Substitutions in a nanobody directed at a MerR family regulator

A phenylalanine on a short strand of the target, a MerR family transcriptional regulator from Bacillota, offered the most distinctive surface of this site. Beside it lay an asparagine in a loop and helices bearing leucine, lysine and arginine. The binder was a 121-residue nanobody, numbered here sequentially rather than by an antibody scheme. All structures and changes in binding were computed, and none was checked by experiment.

Target sequence: MTQYTSGQFAKLANATLRTIRYYDKEGLLKPSFVASNGFRFYNDNDLIKLQQILLFKYLGFSLAEIKSMNLNDVDPLTLSNALFVQKKMVEEKIG

Starting nanobody: QVQLVESGGGLVQAGGSLRLSCAASGFTFSIARVAWYRQAPGKEREWVAAIEAGDDDTRYADSVKGRFTISRDNAKNTVYLQMNSLKPEDTAVYYCNVLSSDNVYSSEEYWGQGTQVTVSA

The two are predicted to dock like this:
């Protein structure tokens, strides 16, 4: 299973390292593995969860509201909308 | 090309203090993970302290907890190990270890040359 460092994960998600650390501290998105020396690792499922969080934040939900959601039960339409919104945001930054 | 240069080692009496530095270049320091290891003569290299690619998440081996402090200065691309209350058992070559995040598909690990710390009774 692919494991990403926090730095790699931030780059893949187009997010800041500070955001990734904040979500960990708040319990919104925990790393899939924490080594004994404190190094955090994320996997591809964590990337999907992060994209869902970013979608709901874009839609205007508070972090408290997002935290109360069961992200593991997010349906395919919600995931598709998250990817579509993410794509549109990238296109506007380029455009 | 990655470069890691440790400094600050030397001879110190028990109870004394030293501050080790590891100056880094050739990768994106602010998102890299840094650890200190040490190796005493005739022993295997052991982990001492680590600092995540973030500002506050530090961990320490039990043998140094409360005496050593790891920190980083991203503006200077430098990590530090402040060693207080040194004991003869801390005598070792200390190595800076970096895990780079620049390649999202493959982590690259780098080691410095080491700096000698000798603690006399």
């Amino acid at each position: 299973m692919t494991q990403y460092t926090s730095g790699q994960f931030a780059k893949l998600a187009n997010a800041t390292l500070r955001t990734i650390r904040y979500y960990d501290k708040e319990g919104l998105l925990k790393p899939s593995f924490v080594a004994s020396n404190g190094f955090r690792f994320y996997n591809d499922n964590d990337l999907i969860k992060l994209q869902q969080i970013l979608l709901f934040k874009y839609l205007g939900f508070s972090l408290a509201e997002i935290k109360s959601m069961n992200l593991n039960d997010v349906d395919p339409l919600t995931l598709s909308n998250a990817l579509f919104v993410q794509k549109k945001m990238v296109e506007e930054k380029i455009g | 090309q990655v470069q890691l240069v440790e400094s600050g080692g030397g001879l110190v009496q028990a109870g004394g203090s030293l501050r080790l530095s590891c100056a880094a270049s050739g990768f994106t320091f602010s998102i890299a993970r840094v650890a200190w290891y040490r190796q005493a003569p005739g022993k295997e290299r052991e982990w001492v302290a680590a600092i995540e690619a973030g500002d506050d998440d530090t961990r320490y081996a039990d043998s140094v907890k409360g005496r050593f402090t790891i920190s980083r200065d991203n503006a200077k691309n430098t990590v530090y190990l402040q060693m207080n209350s040194l004991k003869p058992e801390d005598t070792a070559v200390y190595y800076c270890n970096v895990l780079s995040s620049d390649n999202v598909y493959s982590s690259e690990e780098y080691w410095g040359q080491g700096t000698q710390v000798t603690v006399s009774a």

Each trial was compared with the parent sequence, the best design up to that point. Substituted positions always belong to the nanobody, and the residues they touched belong to the target.

Trial 1 made R33D/V34T/N103T. In CDR1, Arg33 lay against the target's Thr5 and Phe39 and hydrogen bonded to the Arg40 backbone, while Val34 grazed Phe39. The backbone of Asn103, in CDR3, bonded to Gln8. The result was a predicted loss, and the parent was kept. No reliable bound arrangement emerged. A short, charged aspartate may cover an aromatic ring poorly, but its effect could not be separated from the others.

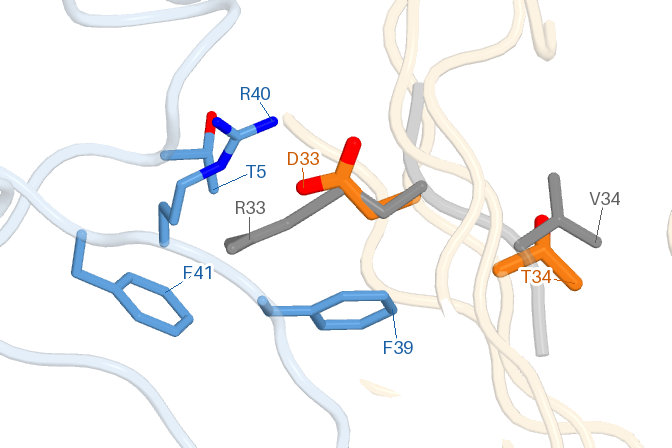
R33D and V34T near target Thr5, Phe39 and Arg40, with old side chains gray, new ones orange and target residues blue. Only one of the repeated predictions is pictured each time, with dashes for its possible hydrogen bonds; the text follows the consensus of the predictions, so the two can differ.

Trial 2 made V34Y/R59S/N103L, revisiting Val34 and Asn103 and replacing CDR2 Arg59, which rested on the target's Asn37 and Gly38. Predicted affinity decreased sharply, and the variant was dropped. It could not be placed with confidence. Position 34 usually faces the nanobody core, where tyrosine might be too large, though any of the three could have been responsible.

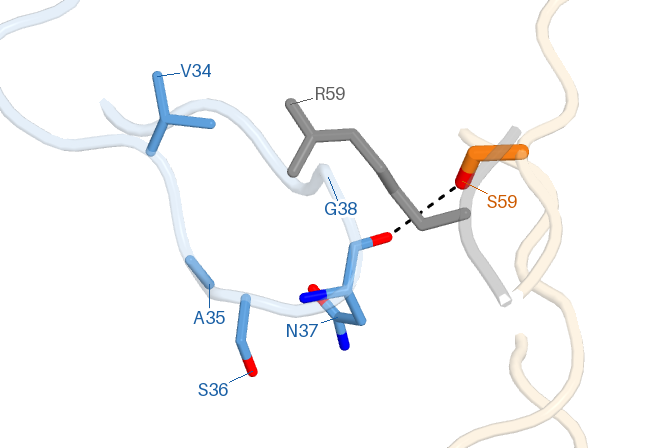
R59S beside target Ser36, Asn37 and Gly38.

Trial 3 changed that same arginine on the Asn37 loop alone, with R59N. This was predicted to be beneficial and became the parent sequence. Asn59 stayed against the target's Asn37 and added a hydrogen bond to its backbone. A compact, neutral amide probably suited the exposed peptide groups of this loop better than a long, flexible cation.

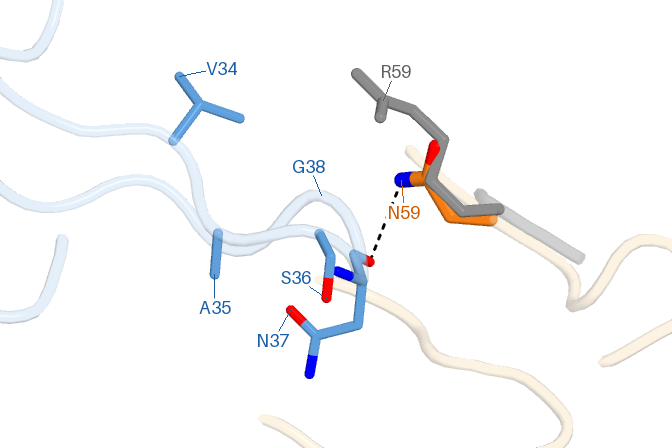
R59N beside target Asn37 and Gly38.

Trial 4 tested A50L in CDR2, where the alanine methyl met the target's Asn37 and Phe39. The variant was a much poorer predicted binder and was discarded. Its position on the target was uncertain. Alanine already reached both residues, so the three extra carbons of leucine probably had nowhere to go.

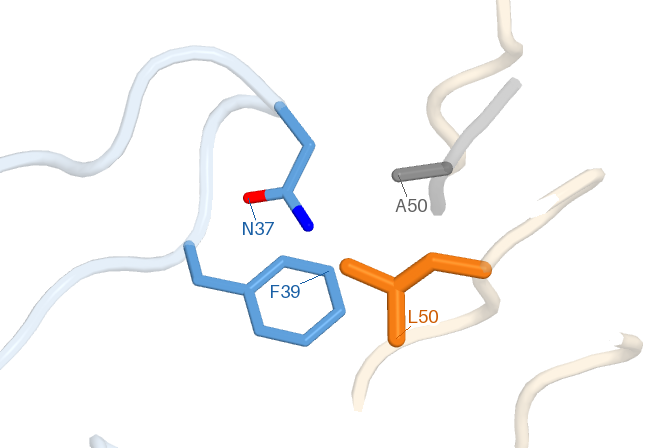
A50L with target Asn37 and Phe39.

Trial 5 made D57G/N59A/S107D. CDR2 Asp57 formed salt bridges with the target's Arg21 and Arg40, Asn59 held its bond to Asn37, and CDR3 Ser107 only brushed Gln8. The set was expected to hurt and was not retained. Gly57 made no lasting contact, Ala59 touched Asn37 without the hydrogen bond, and Asp107 remained marginal. The lost polar interactions plausibly outweighed a new bond from the nanobody's Ser106 backbone to Gln8.

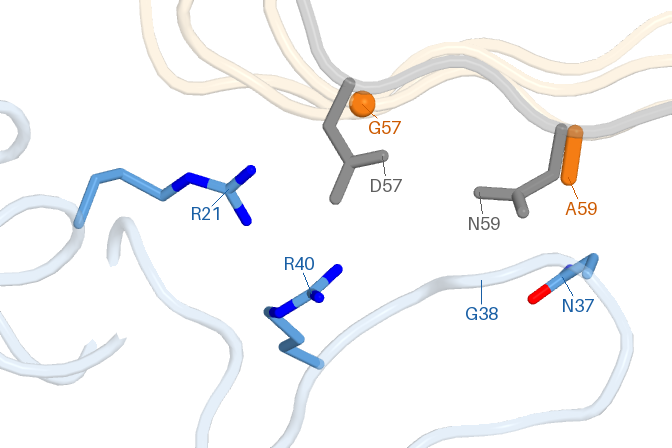
N59A and D57G with target Arg21, Asn37 and Arg40.

Trial 6 made I31Y/D55E/S101N. CDR1 Ile31 leaned on the target's Lys11 and Leu17, CDR2 Asp55 had no stable partner, and CDR3 Ser101 hydrogen bonded to Thr5 while touching Gly7 and Gln8. Predicted affinity decreased, so the parent stood. Yet Tyr31 added Gly7, Glu55 reached Arg21, and the Ser106 backbone bonded to Gln8. Asn101 kept the serine's contacts and made a backbone bond to Lys11, while the nanobody's Asp102 lost its own. These contacts did not explain the decline.

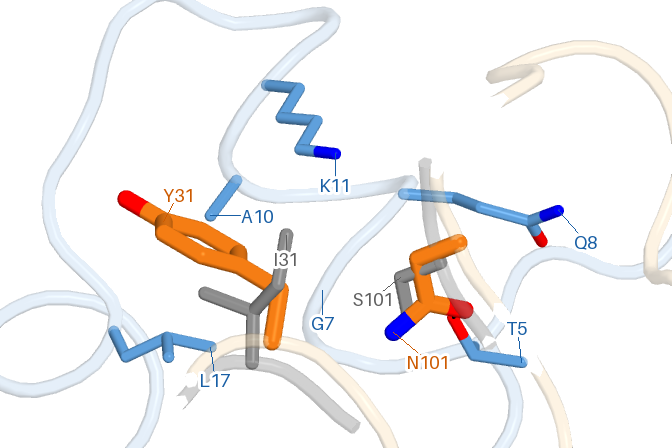
S101N and I31Y with target Thr5, Gly7, Gln8, Lys11 and Leu17.

Trial 7 made G54D/V104K/S107G. CDR2 Gly54 and CDR3 Ser107 were barely in reach of the target's Leu17 and Gln8, respectively, whereas CDR3 Val104 nestled against Gln8, Lys11 and Leu12. A large predicted loss ruled the variant out. No dependable complex was obtained. Lysine beside the target's Lys11 and aspartate beside Leu17 were both plausible mismatches, but neither was tested alone.

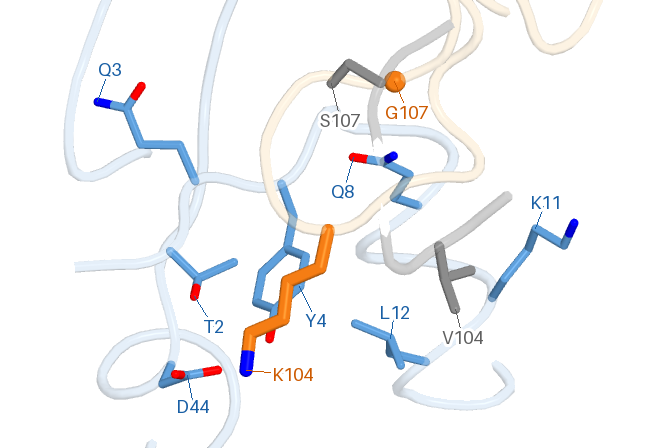
V104K and S107G overlaid on the parent pose, near target Gln8, Lys11 and Leu12.

Trial 8 tested I51L, at a CDR2 residue that scarcely met the target's Phe39. It was predicted to be strongly deleterious and was rejected. The variant found no convincing placement. So faint a contact could not account for this, and altered packing beneath CDR2 is only one possibility.

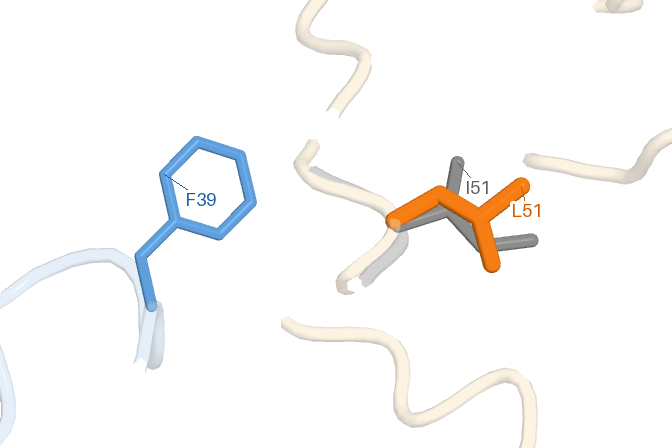
I51L overlaid on the parent pose, near target Phe39.

Trial 9 made R33L/S107Q. Arg33 still covered the target's Thr5 and Phe39 and bonded to the Arg40 backbone, and Ser107 still skimmed Gln8. The pair gave a predicted gain and was carried forward. Leu33 kept Thr5 and Phe39 but gave up the hydrogen bond. Gln107 touched Thr5 and hydrogen bonded to Gln8 and the Gln3 backbone. Elsewhere, the nanobody's Glu52 bonded to Ser6, its Leu99 met Phe41, and its Ser106 backbone bonded to Gln8. Leucine likely suited the aromatic surface, and glutamine could reach partners too distant for serine, although the credit could not be divided.

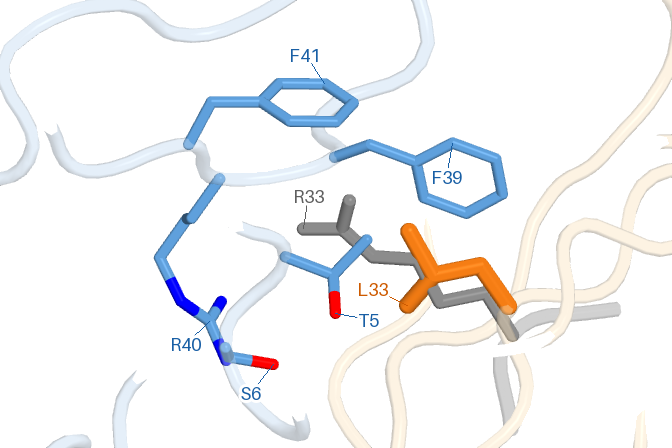
R33L with target Thr5, Phe39, Arg40 and Phe41.

Trial 10 tested G54V at the glycine on the fringe of the target's Leu17. It was predicted to be neutral, and the parent was unchanged. Val54 touched Arg21, which suggested room for a modest side chain, but that contact apparently added little.

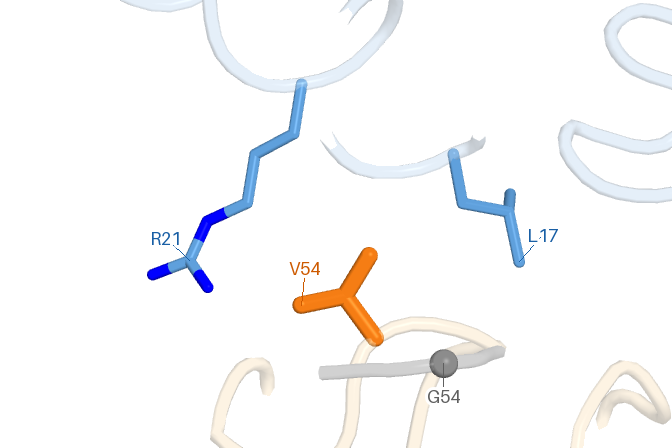
G54V with target Leu17 and Arg21.

Trial 11 tested V104T, where valine now contacted the target's Lys11 and Leu12. Predicted affinity hardly moved, and the substitution was not kept. Thr104 retained only Leu12. The nanobody's Tyr105 gained contact with Tyr4 while its Asn59 lost the bond to Asn37, so small gains and losses may have cancelled.

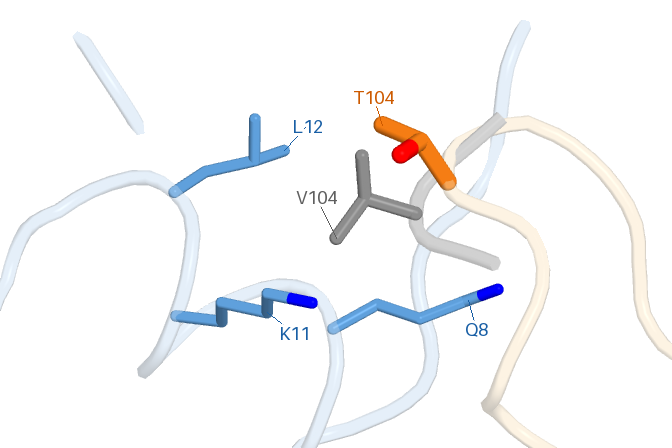
V104T with target Gln8, Lys11 and Leu12.

Trial 12 replaced the same valine on Lys11 and Leu12 through V104I. The variant was a comparable predicted binder, so valine stayed. Ile104 touched both target residues and also Gln8. This patch seemed to accept several uncharged, branched side chains without preferring any.

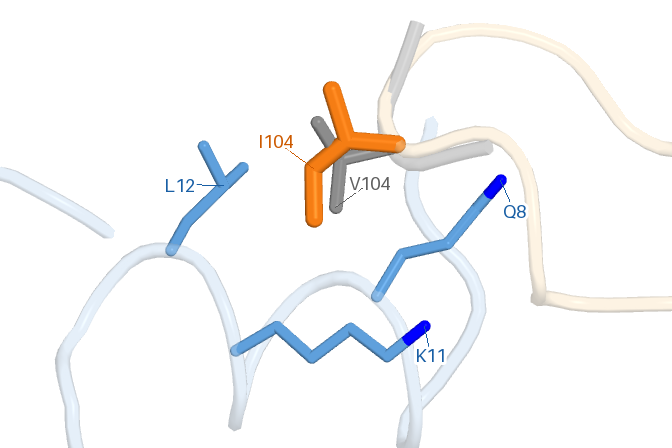
V104I with target Gln8, Lys11 and Leu12.

Trial 13 returned to Gly54, at the edge of the target's Leu17, with G54R. This was expected to hurt considerably and was set aside. The complex could not be modelled confidently. Since valine had been tolerated, the likely problem was arginine's length, or its charge near the target's Lys11 and Arg21.

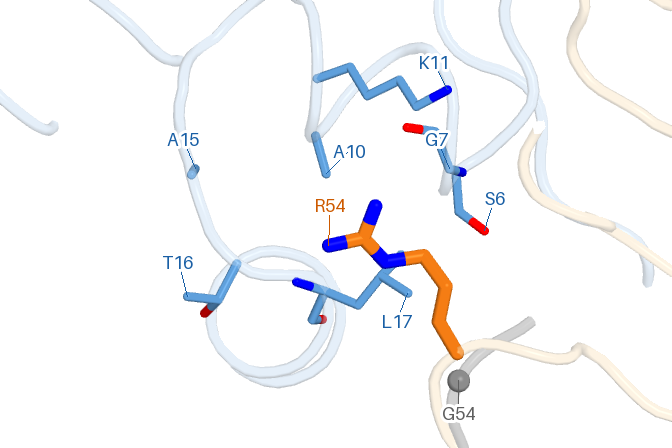
G54R overlaid on the parent pose, near target Gly7, Lys11 and Leu17.

Trial 14 made I51F/A53P/G54V in CDR2. Ala53 rested on the target's Leu17, while Ile51 and Gly54 only grazed Phe39 and Leu17, respectively. Predicted affinity increased, and this became the parent sequence. Phe51 remained peripheral and Pro53 kept Leu17, but Val54 now fitted among Ser6, Leu17, Ile20 and Arg21. The nanobody's Ile31 gained Gly7, and Leu33 took over Phe41 from Leu99. Glu52 lost Phe39, and Asp57 lost its salt bridge to Arg21. Because G54V alone had been neutral, Pro53, Phe51 or both probably reshaped the loop to seat the valine in this partly hydrophobic hollow.

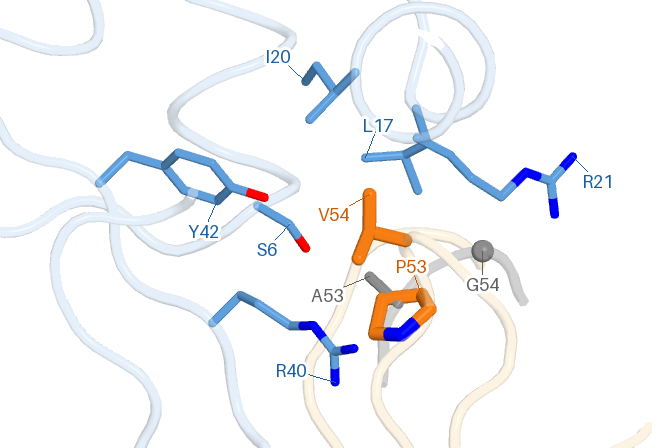
G54V and A53P, with the old binder overlaid on the new pose, near target Ser6, Leu17, Ile20 and Arg21.

Trial 15 made E52D/P53E/D57Q, also in CDR2. Glu52 hydrogen bonded to the target's Ser6 and Arg40 backbone, Pro53 lay on Leu17, and Asp57 paired with Arg40. The outcome was a large predicted loss, and the parent was retained. Asp52 traded the hydrogen bonds for a salt bridge to Arg40, Glu53 left Leu17 and bonded to the Gly7 backbone, and Gln57 bonded to Arg21. Val54 lost Ser6 and Ile20, and Phe41 passed back from Leu33 to Leu99. The new polar contacts, and added packing on Thr5, apparently could not make up for unseating the loop.

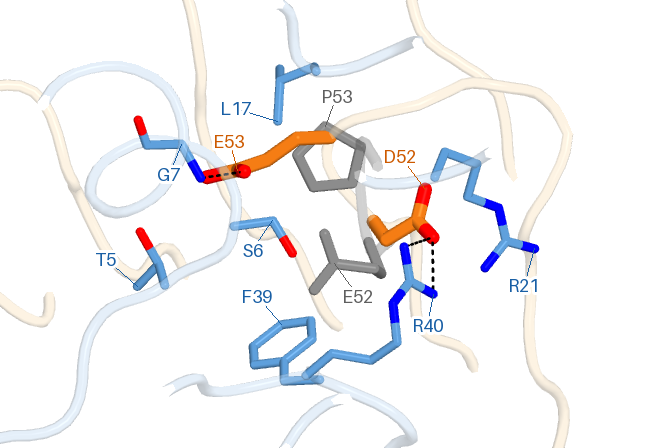
E52D and P53E with target Ser6, Gly7, Leu17 and Arg40.

Trial 16 tested E109Q, at a CDR3 residue with no persistent target contact. It was predicted to be neutral and was not adopted. Gln109 was equally detached, although the nanobody's Leu99 regained Phe41. The charge was probably too remote to matter.

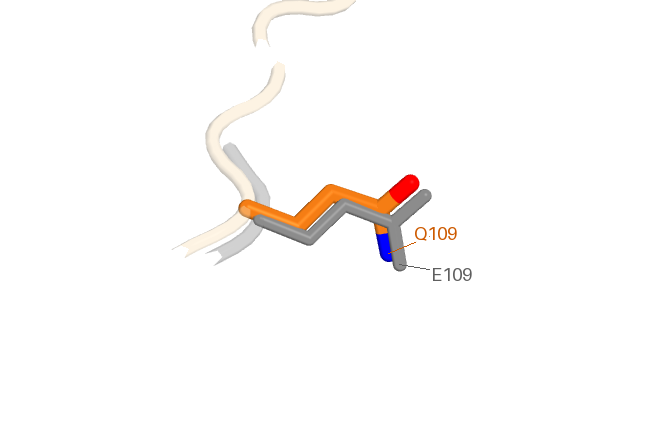
E109Q, with no target residue close enough to be drawn.

The best design came from trial 14 and carried R33L/I51F/A53P/G54V/R59N/S107Q. It was a far better predicted binder than the starting nanobody, with moderate confidence in the modelled interface.

Final nanobody: QVQLVESGGGLVQAGGSLRLSCAASGFTFSIALVAWYRQAPGKEREWVAAFEPVDDDTNYADSVKGRFTISRDNAKNTVYLQMNSLKPEDTAVYYCNVLSSDNVYSQEEYWGQGTQVTVSA

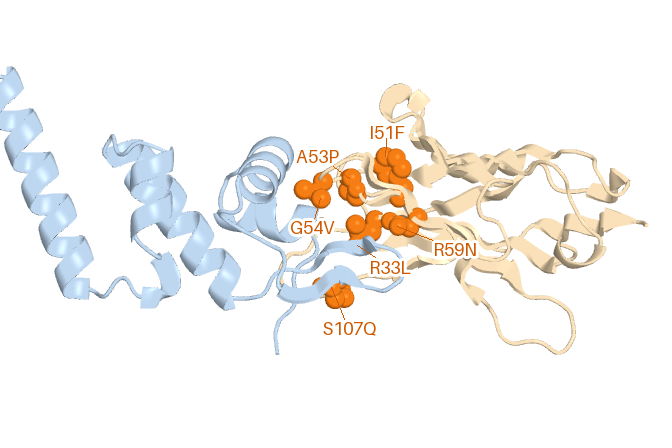
The whole final complex, with the target pale blue, the nanobody pale orange and side chains that differ from the start as orange spheres.

For this target, the predictions favored nonpolar cover on two surfaces: Leu33 with a small Ala50 at the target's Phe39, and Ile31, Pro53 and Val54 around its Leu17. Val54 helped only alongside changes to its neighbors. Polar nanobody residues framed these patches, with Glu52 bonding to Ser6 and the Arg40 backbone, Asp55 and Asp57 pairing with Arg40, and Asn59 against Asn37. In CDR3, the favored design had Ser101 at Thr5, backbone bonds to Gln8 and Lys11, an uncharged branched residue at 104, and Gln107 reaching Gln3 and Gln8. The predictions argued against leucine at 50 or 51 and arginine at 54. Less certainly, since they were only tried in combination, they disfavored new charges at 33, 53, 54 and 104 and removal of the acid at 57.